# Pairing a minibinder with the edge of a β-barrel domain

An arginine stands at one end of the target's binding strand, where a row of largely hydrophobic residues gives way to loops. The target is a TonB-dependent receptor-like β-barrel domain-containing protein from Acidobacteriota, and the binder has 63 residues. All structures and outcomes here come from computer predictions assessed at the interface, not from experiments.

Target sequence: MPFGRNRKVVNSGALSYIVGGFKTSGVYTFASGRPFTVSSGGSIASTLDVFGAVAATPNRIGTPTIVGNVDCWYYVAKNSSCAALQPNLTDAYQLQNPGFLGNVGRNTLRGPHTNVLDFALMRDFPIGESLGMQFRWEVFNLTNTVQFGQPSNNFSSSSAGKITSLAGDPRVMQFALRLAF

Starting binder: GEIEFHATQEDRHIFNPDAPGPPHRLTQVNTLDIRIFIDGQLIIRFIRIIDENGEVTEELELN

Predicted starting complex, target first:
């Protein structure tokens, strides 16, 4: 059974409980790292020339190493952070012959995983027949987990393997109080 | 009549991929939004925003 084929969103159903007139709910989401394909940069025109070019891919000449660092997610010697972190490793990829696609497989590597917890707290306060108060506190990404984007997949770039973007929002807290009379 | 108080805090991750060490730091934006309704019509709205640099913007709307 290939590792990486068991990617799934963990059951994230909302659970609501009433405690002392307060309602709570939470949603937990786990996402395994999204797969990506190593490229060599540029593109190669199709032999039929009907739908334009396809992305160029390198040859795989060894076993790729996941270093798992934001500056070096997978090892590439051209990335100076990779070389500093893992000085004894060698490249798993090399440039393909011009005009050809390399033999690297699609979606053979995965980016970082993410965990997100959302939480809500709510209560209604009926104050007699004509006055009501409603309280709500909602937190998205309660643990303020950094949701990293995909590492750079261009093997021929000095930035290969770096994560330079974010894939999701930081924590957002919302408070609401409504008074009706 | 109706009075609504809304407050939001949004954390921000400032990402610097060229610096050694962790590539991000946290800052935040805070918003306060107070709305007063009579007969379903908004008559007063006050908004305060404190941006990620600590600069404050306030707006008051009277209808």
């Amino acid at each position: 059974m290939p590792f990486g084929r068991n990617r799934k969103v963990v059951n994230s159903g909302a659970l609501s409980y009433i405690v002392g007139g307060f309602k709570t709910s939470g949603v937990y989401t786990f996402a395994s790292g999204r797969p990506f394909t190593v490229s060599s940069g540029g593109s190669i025109a199709s032999t039929l020339d009907v739908f334009g070019a396809v992305a160029a891919t390198p040859n795989r000449i060894g076993t790729p190493t996941i270093v798992g660092n934001v500056d070096c997610w997978y090892y590439v010697a051209k990335n100076s952070s990779c070389a500093a972190l893992q000085p004894n490793l060698t490249d798993a990829y090399q440039l393909q012959n011009p005009g050809f696609l390399g033999n690297v497989g699609r979606n053979t590597l995965r980016g970082p995983h993410t965990n997100v917890l959302d939480f809500a707290l709510m209560r209604d306060f009926p104050i007699g027949e004509s006055l009501g108060m409603q309280f709500r506190w909602e937190v998205f990404n309660l643990t303020n987990t950094v949701q990293f984007g995909q590492p750079s997949n261009n093997f021929s770039s000095s930035s290969a393997g770096k994560i330079t973007s974010l894939a999701g929002d930081p924590r957002v807290m919302q408070f609401a109080l409504r008074l009706a009379f | 009549g109706e009075i609504e108080f809304h407050a939001t805090q949004e954390d921000r991750h400032i990402f610097n991929p060229d610096a050694p060490g962790p590539p991000h730091r946290l800052t935040q934006v805070n918003t306060l939004d107070i709305r007063i309704f009579i007969d379903g019509q908004l008559i007063i709205r006050f908004i305060r925003i404190i941006d990620e640099n600590g600069e404050v913007t306030e707006e008051l709307e009277l209808n």

That arginine is target Arg171. The binder's first strand runs antiparallel to the target from there to Phe181, joined by backbone hydrogen bonds. Below, residues numbered 70 or higher belong to the target, and lower numbers to the binder. Each round is compared with the parent sequence, the best design so far.

## The binder's outer surface

Problem: What happens in round 1, with Asn53 to Asp, Thr57 to Arg and Glu59 to Arg?

Solution: The set is predicted to be neutral and is not kept. These positions, in a loop and the fourth strand, make no steady target contact before or after, so the new charges have no evident partner.

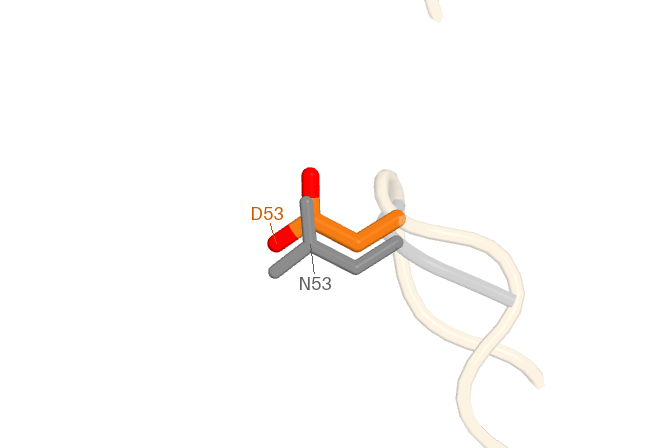
Asn53 to Asp, with no target residue near enough to draw; close-ups show old side chains in gray, new ones in orange and target residues in blue. Each close-up shows one of several predicted models, with close polar atoms joined by dashes; the text goes by what most predictions agree on, which may be fewer bonds.

Problem: Round 2 changes Ile14 to Leu in the first strand. Does the difference in branching matter?

Solution: The edit is predicted to be harmless, and the parent stays. Neither hydrophobic side chain holds a steady contact with the target.

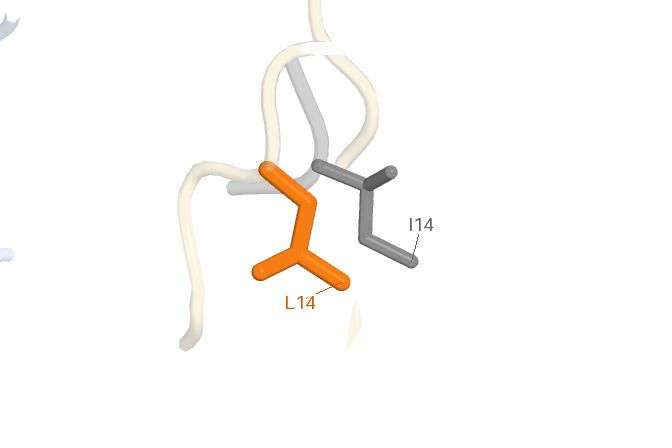
Ile14 to Leu, with no target residue close enough to appear.

## The target's loops and the neighbouring strand

Problem: How does round 3 fare with Thr8 to Ile, Pro23 to His and Thr57 to Arg?

Solution: A neutral result is predicted, so the edits are dropped. Ile8 rests against target Gln174, which threonine only grazed. In the binder's loop, His23 keeps proline's contact with Val70 and adds a hydrogen bond to Asp71, while Arg57 touches nothing steadily. Losses at Phe175 and Phe148 may offset the gains.

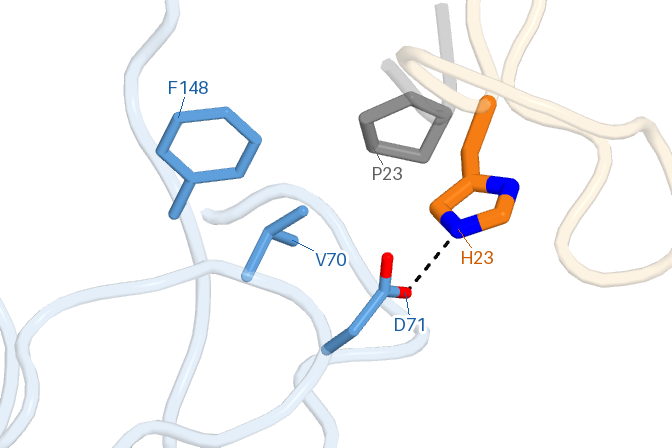
Pro23 to His beside target Val70, Asp71 and Phe148.

Problem: What does Phe15 to Arg do in round 4?

Solution: It is predicted to be harmful and is discarded. Phe15, on the first strand, lies against target Phe148, Ile163, Thr164 and Leu166. With arginine, the binder cannot be placed reliably. A charged group probably suits this mostly hydrophobic patch poorly.

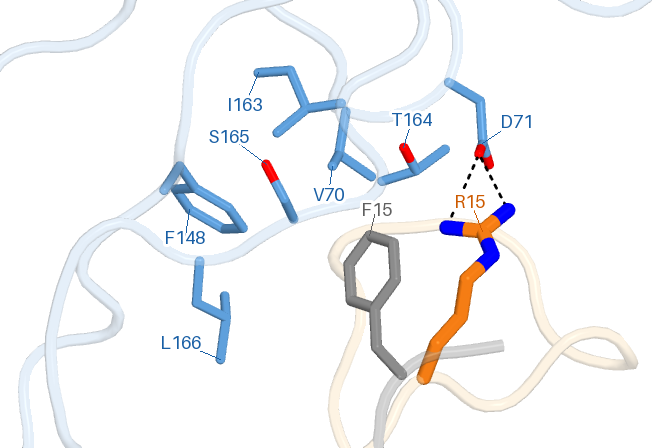
Phe15 to Arg among target residues including Phe148, Ile163, Thr164 and Leu166.

Problem: Round 5 tries Pro23 to Ser alone. What follows?

Solution: The prediction is neutral, leaving the parent unchanged. Serine trades proline's contact with Val70 for a hydrogen bond to Asp71, and binder His13 loses its hydrogen bond to Asn144. The exchange appears about even.

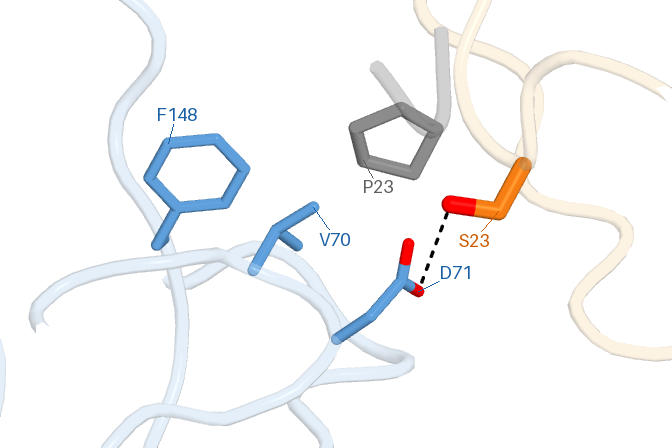
Pro23 to Ser near target Val70, Asp71 and Phe148.

Problem: In round 6, what comes of Ala7 to Ser, midway along the paired strand?

Solution: This is predicted to be harmless, though it is not adopted. Serine is nearly as small as alanine and retains both the backbone hydrogen bond and the side-chain contact with target Phe175.

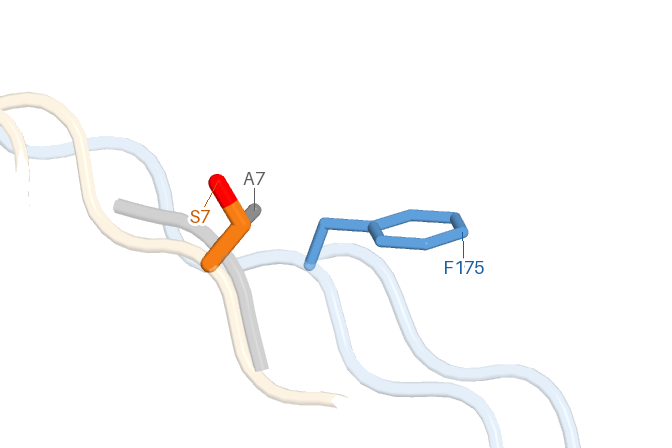
Ala7 to Ser next to target Phe175.

Problem: Round 7 combines Phe15 to Tyr, Pro23 to Ser and Ile49 to Thr. How does it compare?

Solution: The combination is predicted to be beneficial and becomes the parent sequence. Tyr15 stays aromatic, but its contacts narrow to Thr164. Ser23 again bonds to Asp71, and position 49, in the third strand, remains out of contact. Binder His24 gains contacts with Val70 and Thr164 and a hydrogen bond to the Ile163 backbone, while His13 loses several contacts. A reseated loop may explain the gain, but no single edit can be credited.

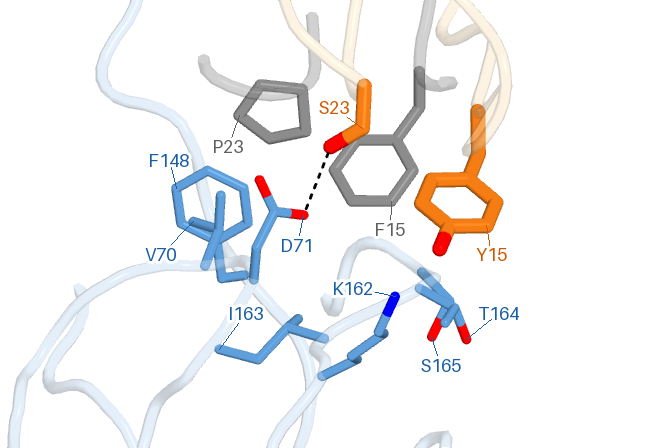
Phe15 to Tyr and Pro23 to Ser, with target residues including Val70, Asp71, Phe148 and Thr164.

Problem: What does Ile14 to Leu do on this parent, in round 8?

Solution: Now it is predicted to be strongly beneficial, and it is carried forward. Leu14 only brushes target Leu166, where isoleucine had no steady contact. Elsewhere, Phe5 gains contact with Phe175, Glu10 shifts from Val172 to Pro170, and Asp11 leans against Arg171 while losing its hydrogen bond to Asn144. These shifts do not clearly explain so large a gain. The contrast with round 2 shows that an edit's effect can depend on the surrounding sequence.

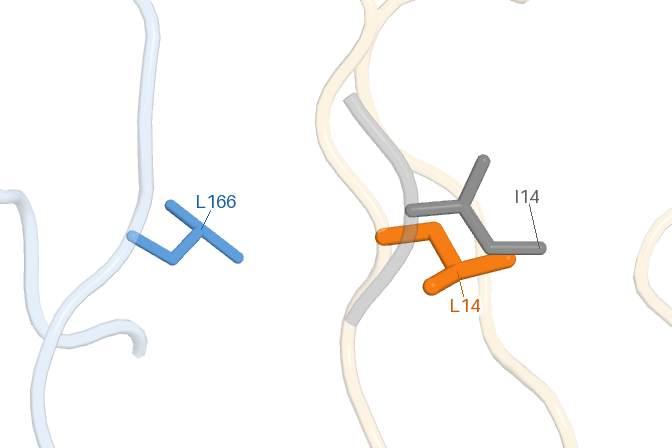
Ile14 to Leu near target Leu166.

Problem: Round 9 makes Gln9 to Val, His13 to Leu and Tyr15 to Phe. What does this more hydrophobic strand yield?

Solution: The edits are predicted to be deleterious and are left behind. Val9 keeps the contacts with Met173, and Leu13 the one with Val146. In this parent, Tyr15 touches Phe148, Thr164 and Leu166; phenylalanine adds Ile163 and Ser165. Phe5 loses Phe175, but the contacts offer little else to explain the decline.

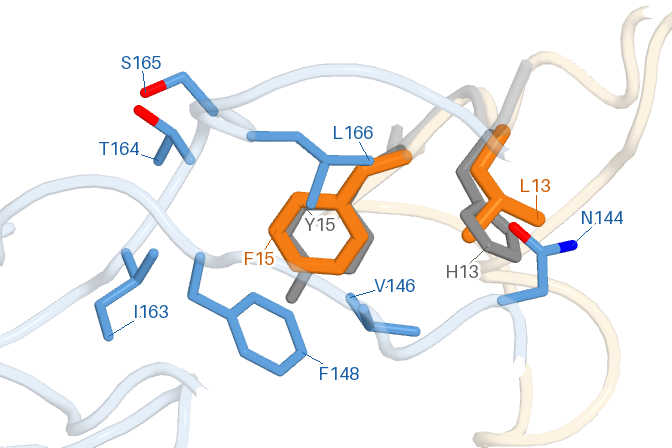
Tyr15 to Phe and His13 to Leu, with target residues including Val146, Phe148, Thr164 and Leu166.

## The paired strand and its flanking loop

Problem: What is the effect in round 10 of Ala7 to Ser, Thr8 to Gln and Asp11 to Tyr?

Solution: Together they are predicted to be very harmful, and the parent stands. Ser7 preserves the backbone bond to Phe175. Gln8 adds a hydrogen bond to Gln174 and reaches Val172. Tyr11 lies against Arg171 and Met173 but cannot make aspartate's salt bridge to Arg171. That loss is a plausible cause, though it is not isolated.

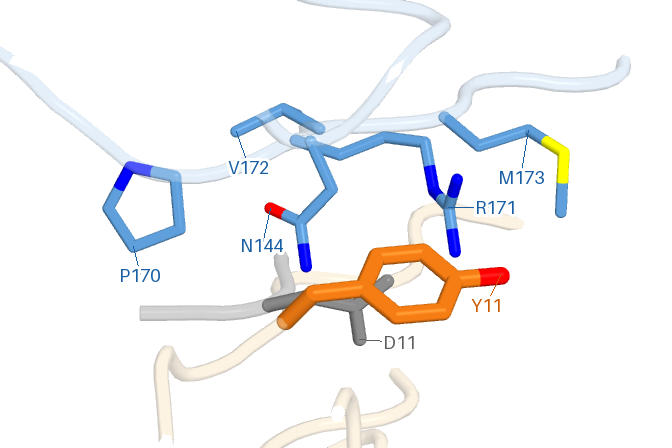
Asp11 to Tyr, with target residues including Arg171 and Met173.

Problem: Round 11 brings Ile3 to Val, Pro17 to Gly and Arg25 to Phe. How does it do?

Solution: A harmful effect is predicted, so none is retained. The shorter Val3 no longer reaches target Phe181. In the loop, Gly17 gives up proline's contact with Thr164 and probably adds flexibility. Phe25 settles against Val146, Phe148, Thr164 and Leu166, at the cost of arginine's salt bridge to Asp71. The new hydrophobic contacts apparently fail to cover the losses.

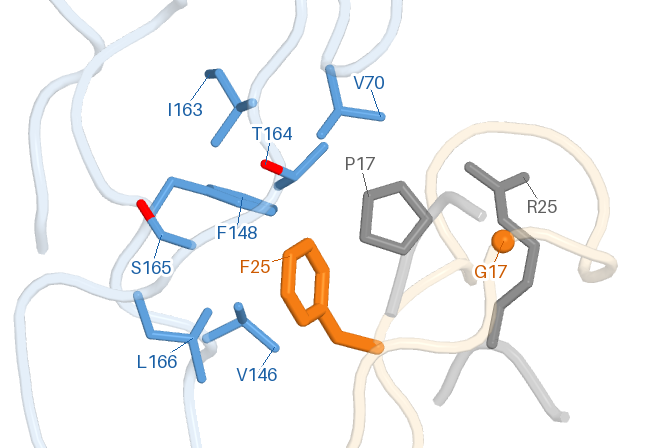
Arg25 to Phe and Pro17 to Gly, with the old binder laid onto the new pose near target Val146, Phe148, Thr164 and Leu166.

Problem: In round 12, what results from His6 to Phe, Leu14 to Lys and Arg25 to Gln?

Solution: This set is predicted to be strongly deleterious and is rejected. Phe6 meets Ala176, which histidine only skimmed. Lys14 loses the light touch on Leu166, and uncharged Gln25 loses the salt bridge to Asp71. Either loss could contribute.

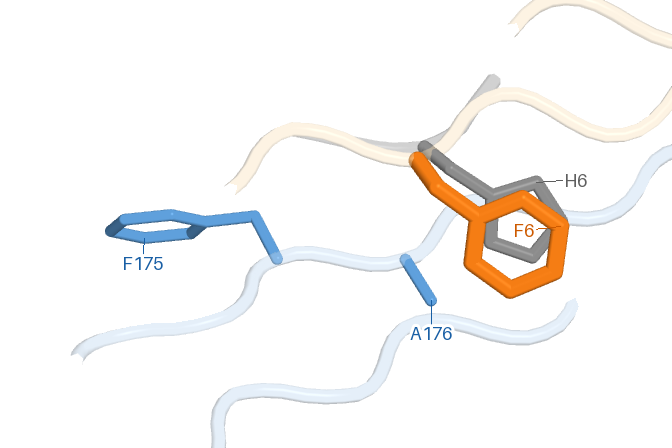
His6 to Phe beside target Phe175 and Ala176.

Problem: Round 13 changes only Ala7 to Lys. What is the outcome?

Solution: Lysine is predicted to be very harmful and is not kept. The backbone bond to Phe175 survives, but Phe5 loses contact with that ring, and Glu10 and Arg12 leave Pro170. Since serine was tolerated on an earlier parent, lysine's length or charge may be disturbing the fit.

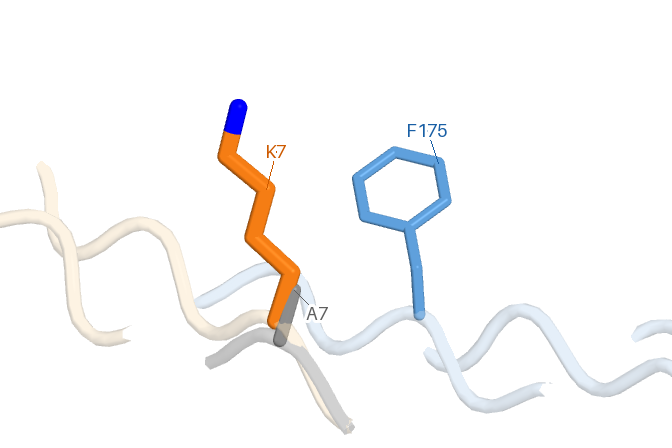
Ala7 to Lys next to target Phe175.

Problem: How does round 14 fare with Ile3 to Thr, Glu10 to Lys and Asp11 to Ser?

Solution: The prediction is strongly deleterious, and the parent remains. Thr3 loses the hydrophobic contact with Phe181. Lys10 moves from Pro170 to Val172 and forms a salt bridge with Asp169, while Ser11 forfeits the one with Arg171. The new charge pair does not rescue the combination.

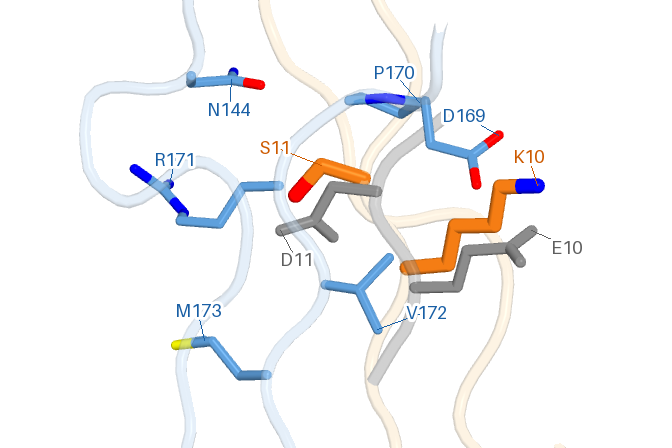
Asp11 to Ser and Glu10 to Lys, with target residues including Asp169, Pro170, Arg171 and Val172.

Problem: What happens with Phe5 to Arg, Arg12 to Tyr and Arg25 to Phe in round 15?

Solution: They are predicted to be very harmful and are set aside. In the parent, Phe5 touches Phe175, Arg12 touches Pro170 and Arg25 pairs with Asp71. The variant has no trustworthy binding position, so its contacts cannot be read. A charge in the hydrophobic setting of position 5 is one possible cause.

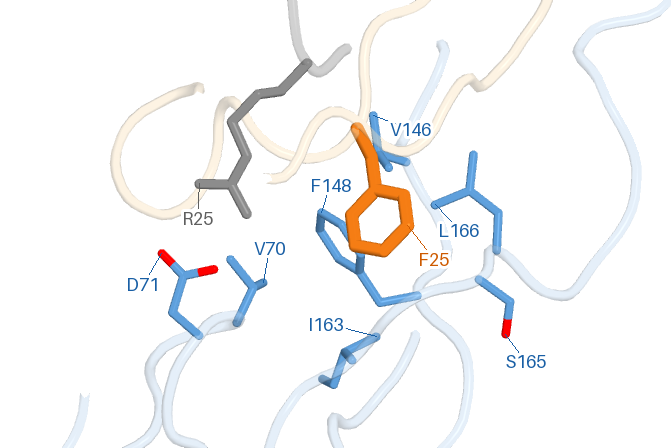
Arg25 to Phe, with the variant laid onto the earlier design's pose near target residues including Asp71, Val146 and Phe148.

Problem: Round 16 tries Ala7 to Tyr. What does an aromatic ring do here?

Solution: It is predicted to be strongly deleterious and is dropped. Tyr7 keeps the backbone bond and rests against Phe175, but Phe5 loses that partner, and Glu10 and Arg12 again leave Pro170. With both lysine and tyrosine faring badly, size looks like the shared difficulty.

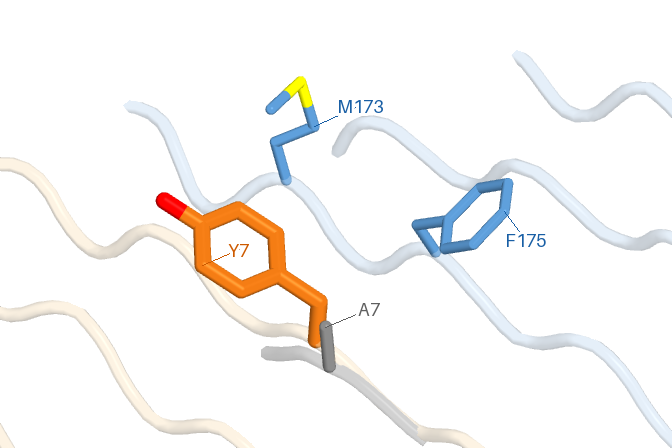
Ala7 to Tyr near target Met173 and Phe175.

Problem: In round 17, what follows from Phe5 to Glu, Asp11 to Val and Arg25 to Asn?

Solution: A very harmful effect is predicted, and the edits go no further. Glu5 keeps the backbone bond to Leu177 and still touches Phe175, but puts a charge beside that ring. Val11 stays against Arg171 without a salt bridge, and Asn25 loses Asp71. Each could share the blame.

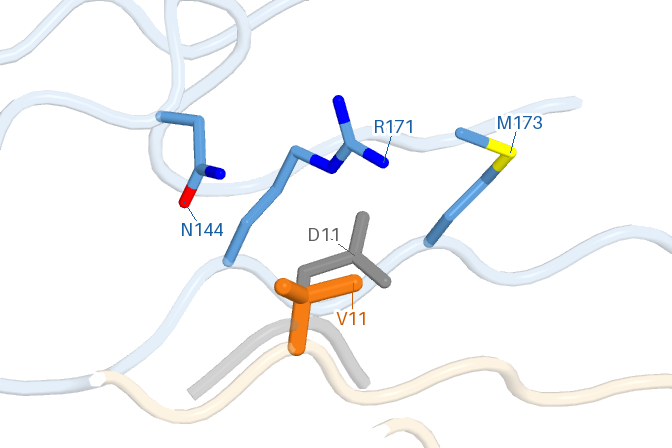
Asp11 to Val beside target Asn144, Arg171 and Met173.

Problem: Round 18 makes Glu4 to Asp, Asp11 to Ser and Leu14 to Pro. How does it compare?

Solution: The set is predicted to be strongly deleterious, so the parent is retained. Asp4 adds a salt bridge to its contact with Arg178, while Ser11 replaces the salt bridge to Arg171 with a hydrogen bond. Pro14 touches Val146 instead of Leu166. Proline lacks a backbone NH and may distort the strand, though the cause is not isolated.

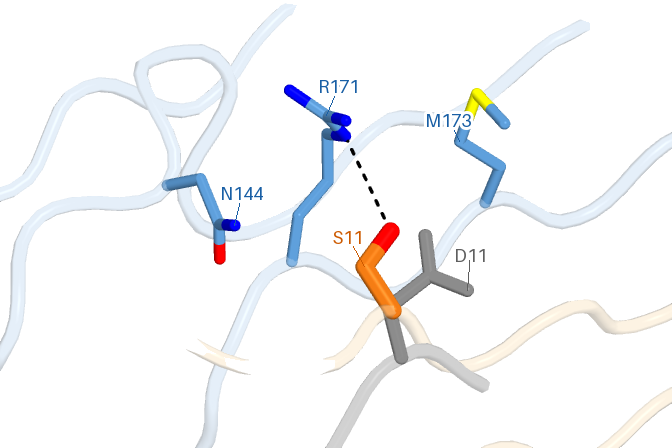
Asp11 to Ser beside target Asn144, Arg171 and Met173.

## What the target wants from a binder

The best design comes from round 8 and carries Ile14 to Leu, Phe15 to Tyr, Pro23 to Ser and Ile49 to Thr. It is predicted to be much better than the start, with a confidently modelled interface.

Final binder: GEIEFHATQEDRHLYNPDAPGPSHRLTQVNTLDIRIFIDGQLIIRFIRTIDENGEVTEELELN

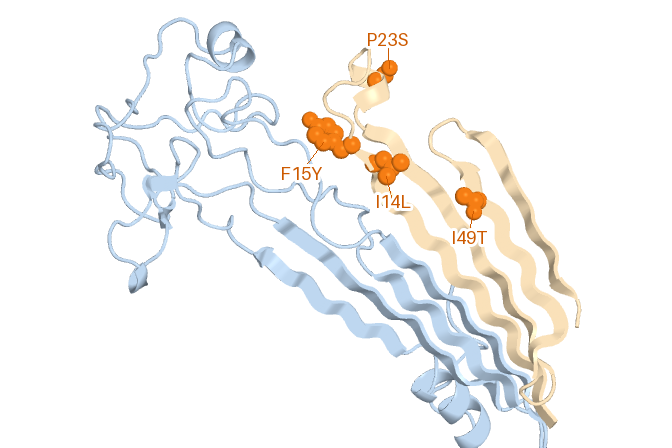
The final complex, with the target in pale blue, the binder in pale orange and side chains that differ from the start as orange spheres.

The predictions favor a strand whose odd positions from 1 to 11 pair with the backbone from target Phe181 to Arg171. Along it, they favor hydrophobic Ile3 against Phe181, Phe5 against Phe175, and a small residue at position 7. Near Phe148, Thr164 and Leu166, they favor an aromatic residue at position 15, best seen as Tyr15 together with Leu14 and Ser23.

The best model also pairs Glu2 with Arg178, Asp11 with Arg171 and Arg25 with Asp71. Every replacement of Ile3, Phe5, Asp11 or Arg25 fared worse, though always alongside other edits. The clearest things to avoid are bulk at position 7 and arginine at position 15. Extra contacts alone are a poor guide, since several designs gained them and were still predicted to be worse.